User: The target is a PepSY domain-containing protein from Alphaproteobacteria.

Target sequence: MKKTLLAAIMMLAAVPAFAEPSCNPGAELTPIWQSIKTFEDEGGEVMSFKINGGGCYEIYGKVDGANMEVFFDPNTGEELDRIEA

Starting binder: NNNAKEIAKLESLEAQLQEQIDNIAMSFYEPNFARGKKGGGSKKTEEERERVRREIRRLIEQIEAIQQQIQALEAQ

In silico complex, binder last:
Amino acid sequence: MKKTLLAAIMMLAAVPAFAEPSCNPGAELTPIWQSIKTFEDEGGEVMSFKINGGGCYEIYGKVDGANMEVFFDPNTGEELDRIEA
Amino acid sequence: NNNAKEIAKLESLEAQLQEQIDNIAMSFYEPNFARGKKGGGSKKTEEERERVRREIRRLIEQIEAIQQQIQALEAQ
């Protein structure tokens, strides 16, 4: 009976570093309250807000007990991505 | 239309409320960088943040009421 241990090298694919979205704010930005309302309508509690280094609106806050970073396009007011912090 | 002056007044008020929220968000919710690059809450206490969240919600409700008033005037 052959018991060949194939050492399957599972290449653990390195999880790619998550890139925060890039934004290109135009001449007319959406009002910040729209992004705040979108976040709060889902039950989110804002803890901080900024326009980040990528030019996006970024809300840091709590959603269902989890701390989240949520990114909005300042030109459209739409959510682009979120990351659990 | 005959309501153009009232609509312009409401639009000016809406813009003022939007600017008020922008100013609060940019100054009061400013991140606290003491804990690192991502995310930290603002410098304020949670009780202060809760009061500001209520104020911002109240301002948003006023903006939405103004928008409804404008829509009603435009439909006349």

Advisor: All structures and binding effects discussed here come from computation, not from experiment.

User: The first trial swaps I63N in the binder's second helix. What happens?

Advisor: Predicted binding is much weaker. I63 rests against target W33, whereas with asparagine there is no reliable placement of the binder. A polar amide probably makes a poor partner for that aromatic ring. The starting design remains the incumbent.

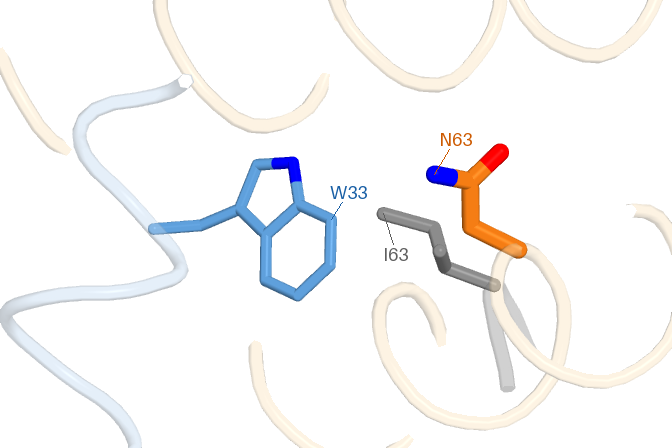
I63N near target W33, with the old side chain gray, the new one orange and target residues blue. The close-ups each come from a single predicted structure, whose polar contacts are dashed; the text follows the consensus of the predictions, so the two can differ.

User: What about Y29W, at the end of the first helix?

Advisor: This swap is predicted to improve binding. The tyrosine only grazes target S48 and F49, while tryptophan lies against target F49 and K50. Its larger ring system likely covers more of this strand. The variant becomes the incumbent.

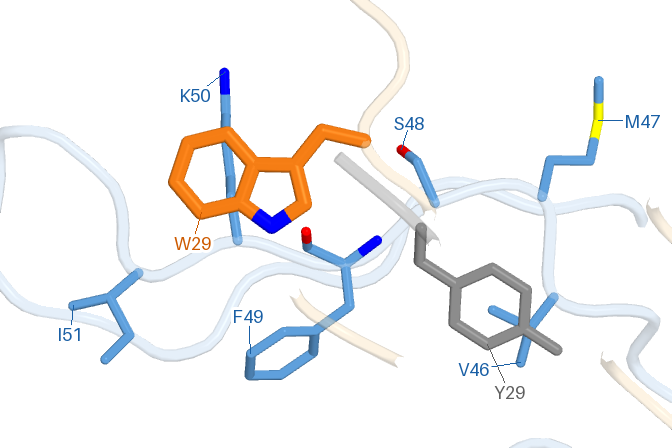
Y29W beside target V46 through I51.

User: And A34F, in the binder's loop?

Advisor: Predicted binding is about the same. Neither alanine nor phenylalanine keeps a steady contact with the target, so the added ring appears to have nothing to settle on. A34 stays.

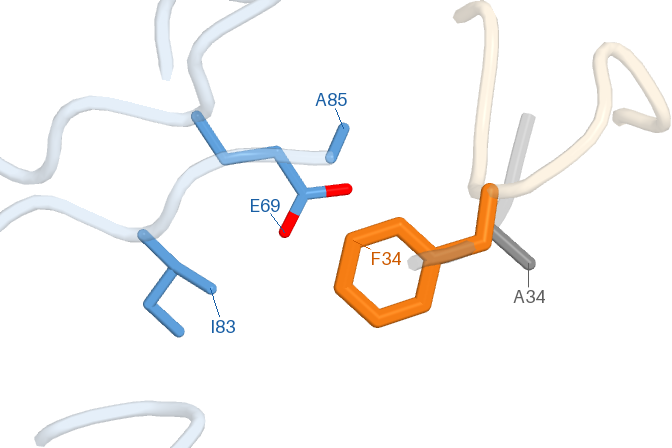
A34F with target E69, I83 and A85.

User: How does W29S fare?

Advisor: It is predicted to impair binding severely. S29 still touches target K50 and forms a backbone hydrogen bond with target F49, but the ring's packing on F49 is gone. The binder shifts, bringing its F28 onto target S48 and F49 while its A25 leaves F49. Those new contacts apparently cannot replace the tryptophan, which is kept.

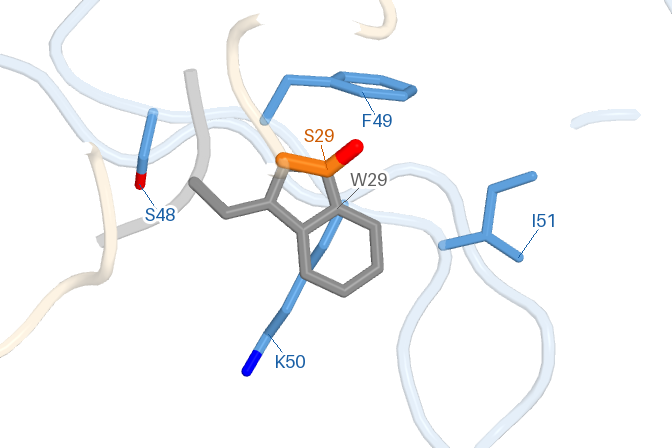
W29S beside target S48, F49, K50 and I51.

User: The next trial pairs Q18S in the first helix with I56V in the second.

Advisor: Together they give stronger predicted binding and form the new incumbent. Q18 packs against target P31 and W33 and hydrogen-bonds to W33; serine only brushes them. V56 meets target I36, as isoleucine did. Meanwhile, binder A25 and M26 gain contact with target I32, and binder D22 hydrogen-bonds to its backbone. Smaller side chains may let the helices seat better, though neither swap can be credited alone.

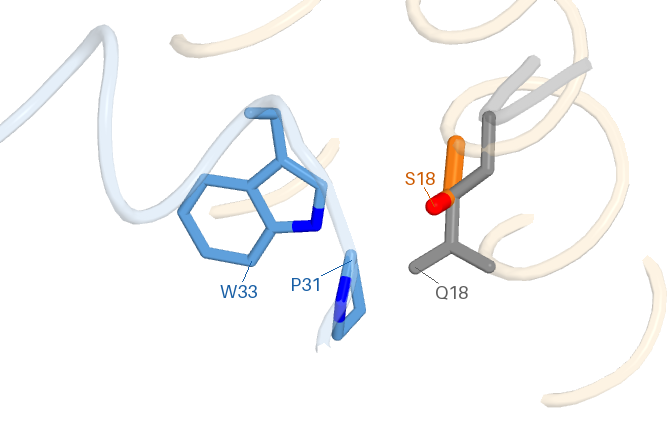
Q18S near target P31 and W33.

User: What does F33W do in the binder's loop?

Advisor: It leaves predicted binding essentially unchanged. The phenylalanine has no lasting target contact, and the tryptophan reaches target Y60. That extra aromatic contact seems to add little, and the incumbent stands.

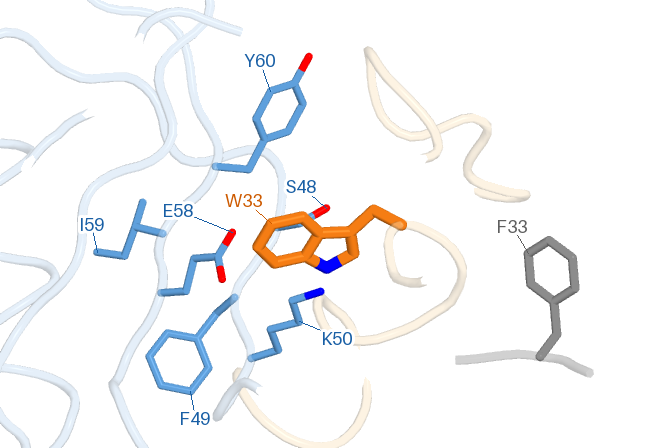
F33W with target S48 through K50 and E58 through Y60, the old binder overlaid on the new pose.

User: What if W29T and I60D, in the second helix, come together?

Advisor: Predicted binding falls sharply. In the incumbent, W29 spans target I36, V46, S48 and F49, and I60 fits against target W33, I36 and K37. The variant has no dependable binding pose. Both swaps strip away nonpolar surface, so either could be responsible. Neither is kept.

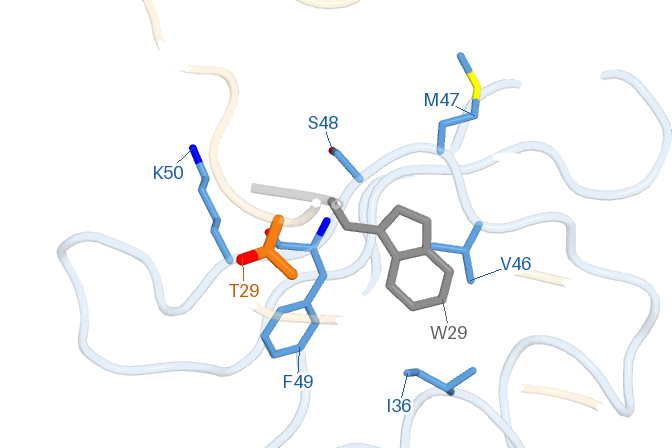
W29T with target I36 and V46 through K50, the variant overlaid on the earlier design's pose.

User: And E30V, at the start of the loop?

Advisor: Predicted binding hardly moves. Glutamate makes no steady target contact, and valine just skims target S48 and F49, while binder R49 loses its packing on target M47. The incumbent is retained.

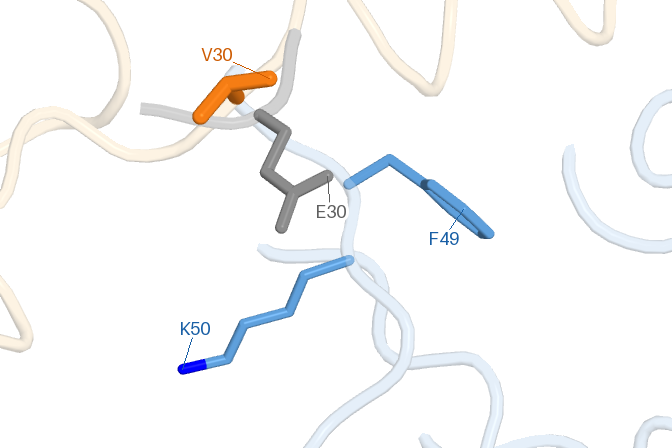
E30V near target F49 and K50.

User: What does I60D do alone?

Advisor: It is predicted to impair binding greatly. Isoleucine's fit against target W33, I36 and K37 gives way to an uncertain pose. Even with that lysine nearby, burying a carboxylate among nonpolar groups is probably costly. This swap could by itself account for the earlier pair's result, and I60 stays.

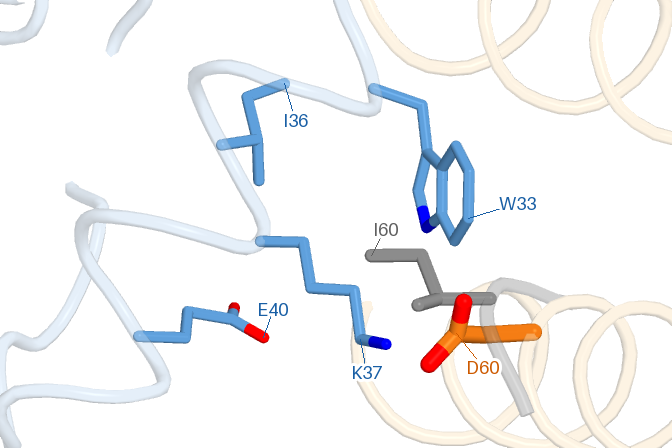
I60D among target W33, I36, K37 and E40.

User: How about I63V?

Advisor: Predicted binding is weaker. Valine still touches target W33, and binder S18 gains a hydrogen bond to that residue, but binder A25 comes off target I32. Being a carbon smaller, valine may cover the ring less fully. The incumbent keeps isoleucine.

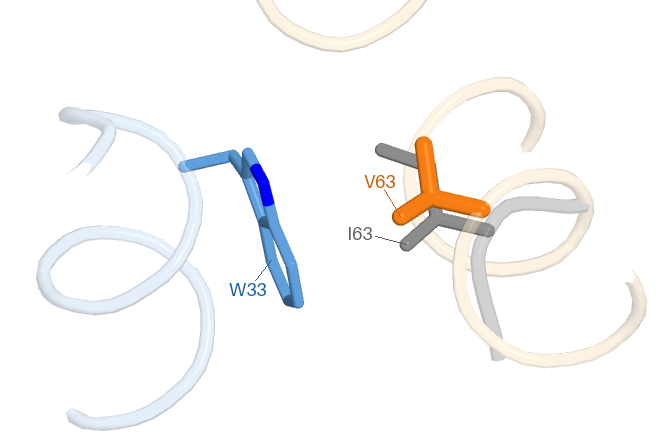
I63V beside target W33.

User: The next trial combines S18W and W29L.

Advisor: The pair is predicted to impair binding heavily. S18's light touch on target P31 and W33 and W29's broad contact with target I36, V46, S48 and F49 are replaced by no clear docking arrangement. Tryptophan may crowd position 18, leucine may be too small for position 29, or both. The swaps are dropped.

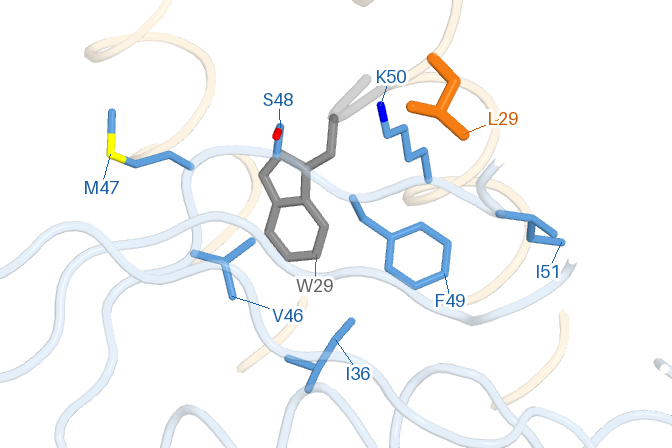
W29L with target I36 and V46 through I51, the variant overlaid on the earlier design's pose.

User: What comes of R57S, in the second helix?

Advisor: There is no appreciable change in predicted binding. Arginine forms salt bridges with target E40 and D41, whereas serine hydrogen-bonds to E40. The binder's loop gains contact with target F49, while binder M26 and R49 lose packing. These changes may cancel, and the incumbent stays.

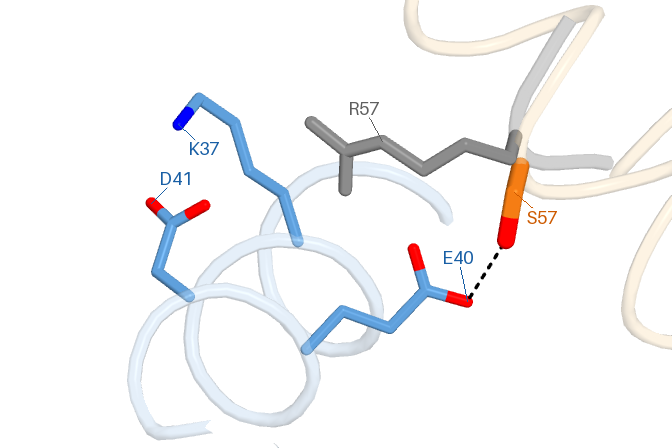
R57S near target K37, E40 and D41.

User: And R57T?

Advisor: Predicted binding again holds level. Threonine packs against target E40 and hydrogen-bonds to it. The arginine's salt bridges seem dispensable, perhaps because water competes for those charges. The swap is not adopted.

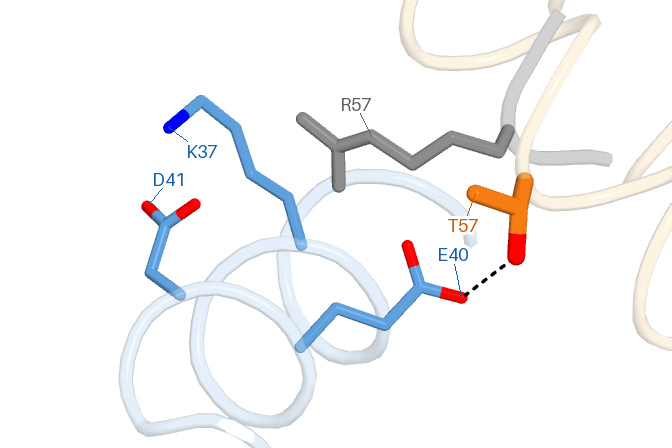
R57T near target K37, E40 and D41.

User: What about D22N, in the first helix?

Advisor: Binding is predicted to stay much as it is. Asparagine still leans on target I32 but lacks aspartate's hydrogen bond to its backbone, and binder M26 loses contact with I32. Neither loss appears decisive. D22 remains.

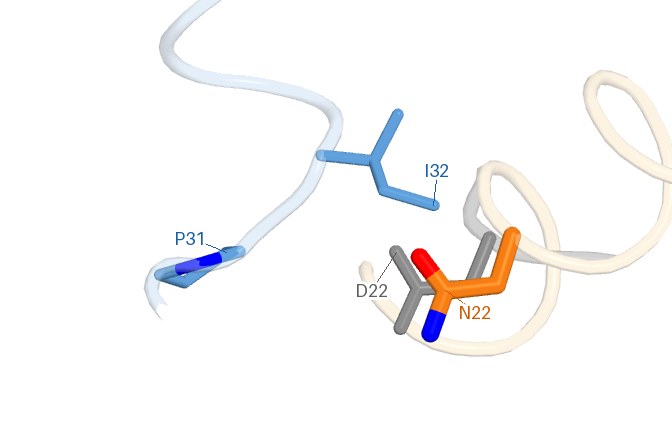
D22N beside target P31 and I32.

User: How does E30M fare together with R53M, in the second helix?

Advisor: Predicted binding is far weaker. M30 gains packing on target F49 and K50. However, R53 lies along target E45 and V46 and hydrogen-bonds to the V46 backbone, while M53 touches target E40 instead. Binder A25 and M26 also leave target F49, and binder I60 leaves target I36. The nonpolar center of the interface seems to loosen, but the cause cannot be assigned to one swap. The incumbent is unchanged.

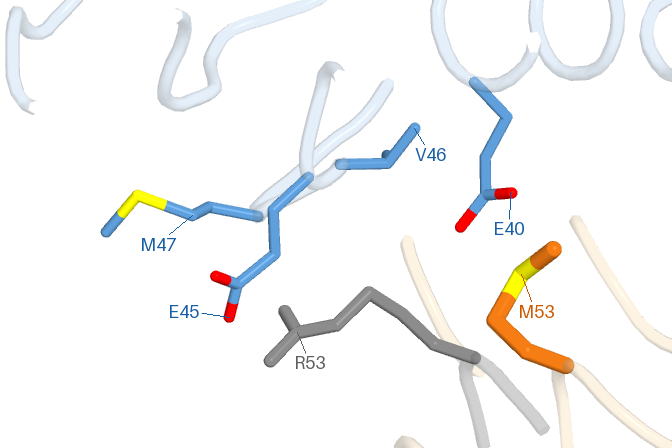
R53M with target E40, E45, V46 and M47.

User: And R57L?

Advisor: It makes no real difference to predicted binding. Leucine rests on target E40, and binder R53 trades its hydrogen bond to the backbone of target V46 for a salt bridge with E40. Position 57 thus appears to accept polar and nonpolar residues alike. The incumbent keeps its arginine.

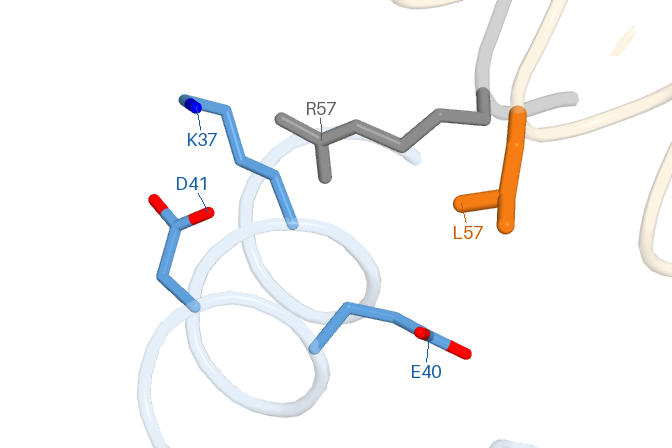
R57L near target K37, E40 and D41.

User: What does E30Q do?

Advisor: It is predicted to improve binding. Where glutamate has no steady contact, glutamine hydrogen-bonds to the backbone of target F49. An amide can donate a hydrogen bond, which a carboxylate cannot, and that may explain the gain. Although binder M26 loses contact with target I51, and binder V56 with target I36, this becomes the incumbent.

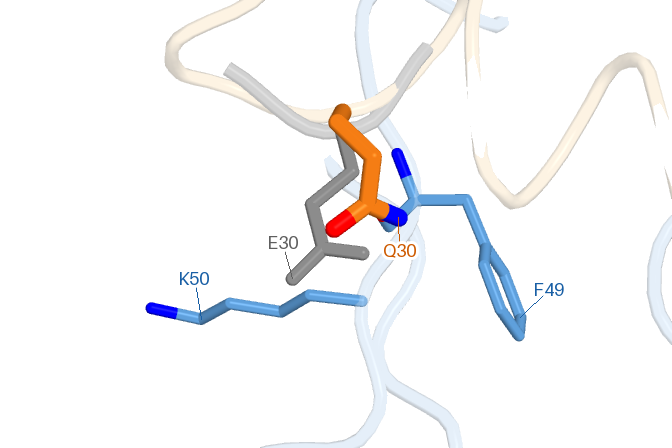
E30Q near target F49 and K50.

User: What happens with I63V on this incumbent?

Advisor: Predicted binding weakens, as before. Valine keeps contact with target W33, but binder Q30 loses its hydrogen bond to target F49. The smaller side chain may subtly alter how the whole binder sits. I63 is retained.

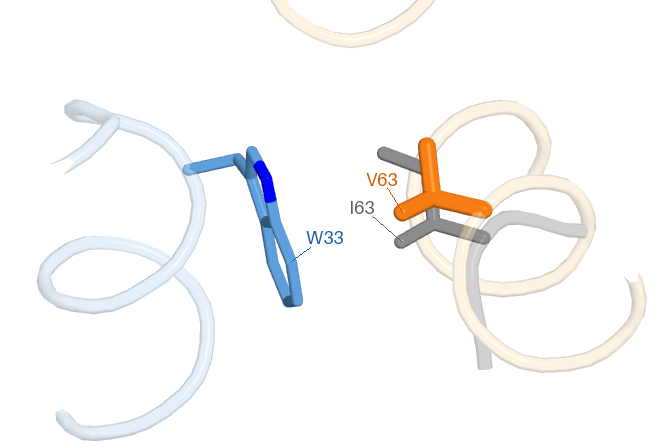
I63V beside target W33.

User: Which design is best overall?

Advisor: The one carrying Q18S, Y29W, E30Q and I56V. Its predicted binding is much stronger than the starting design's, and its interface is modelled with confidence.

Final binder: NNNAKEIAKLESLEAQLSEQIDNIAMSFWQPNFARGKKGGGSKKTEEERERVRREVRRLIEQIEAIQQQIQALEAQ

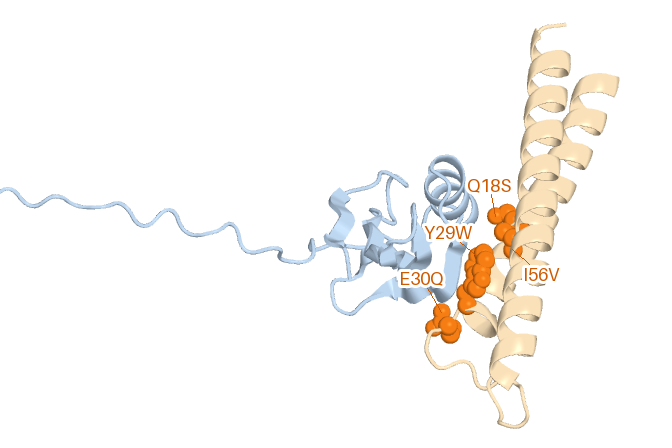
The final complex, with the target pale blue, the binder pale orange and side chains that differ from the start as orange spheres.

User: What does this target want from a binder?

Advisor: The predictions favor nonpolar cover over target I32, W33 and I36 in the helix and V46 and F49 in the neighboring strand. That means a large aromatic at binder position 29, with tryptophan the best tried, and isoleucine at 60 and 63. Binder I21 and Q67 add packing on target W33, and binder A25 and M26 on target F49.

Around this center, they favor glutamine at binder position 30, bonding to the target's backbone, and the smaller pair of serine at 18 and valine at 56. Binder R53 against target E45 and V46 and binder E64 paired with target K37 persist from the start, though neither is tested alone.

The predictions argue against serine at binder position 29, aspartate at 60, and asparagine or even valine at 63. Larger aromatics at binder loop positions 33 and 34 bring no predicted gain, and position 57 tolerates every replacement tried.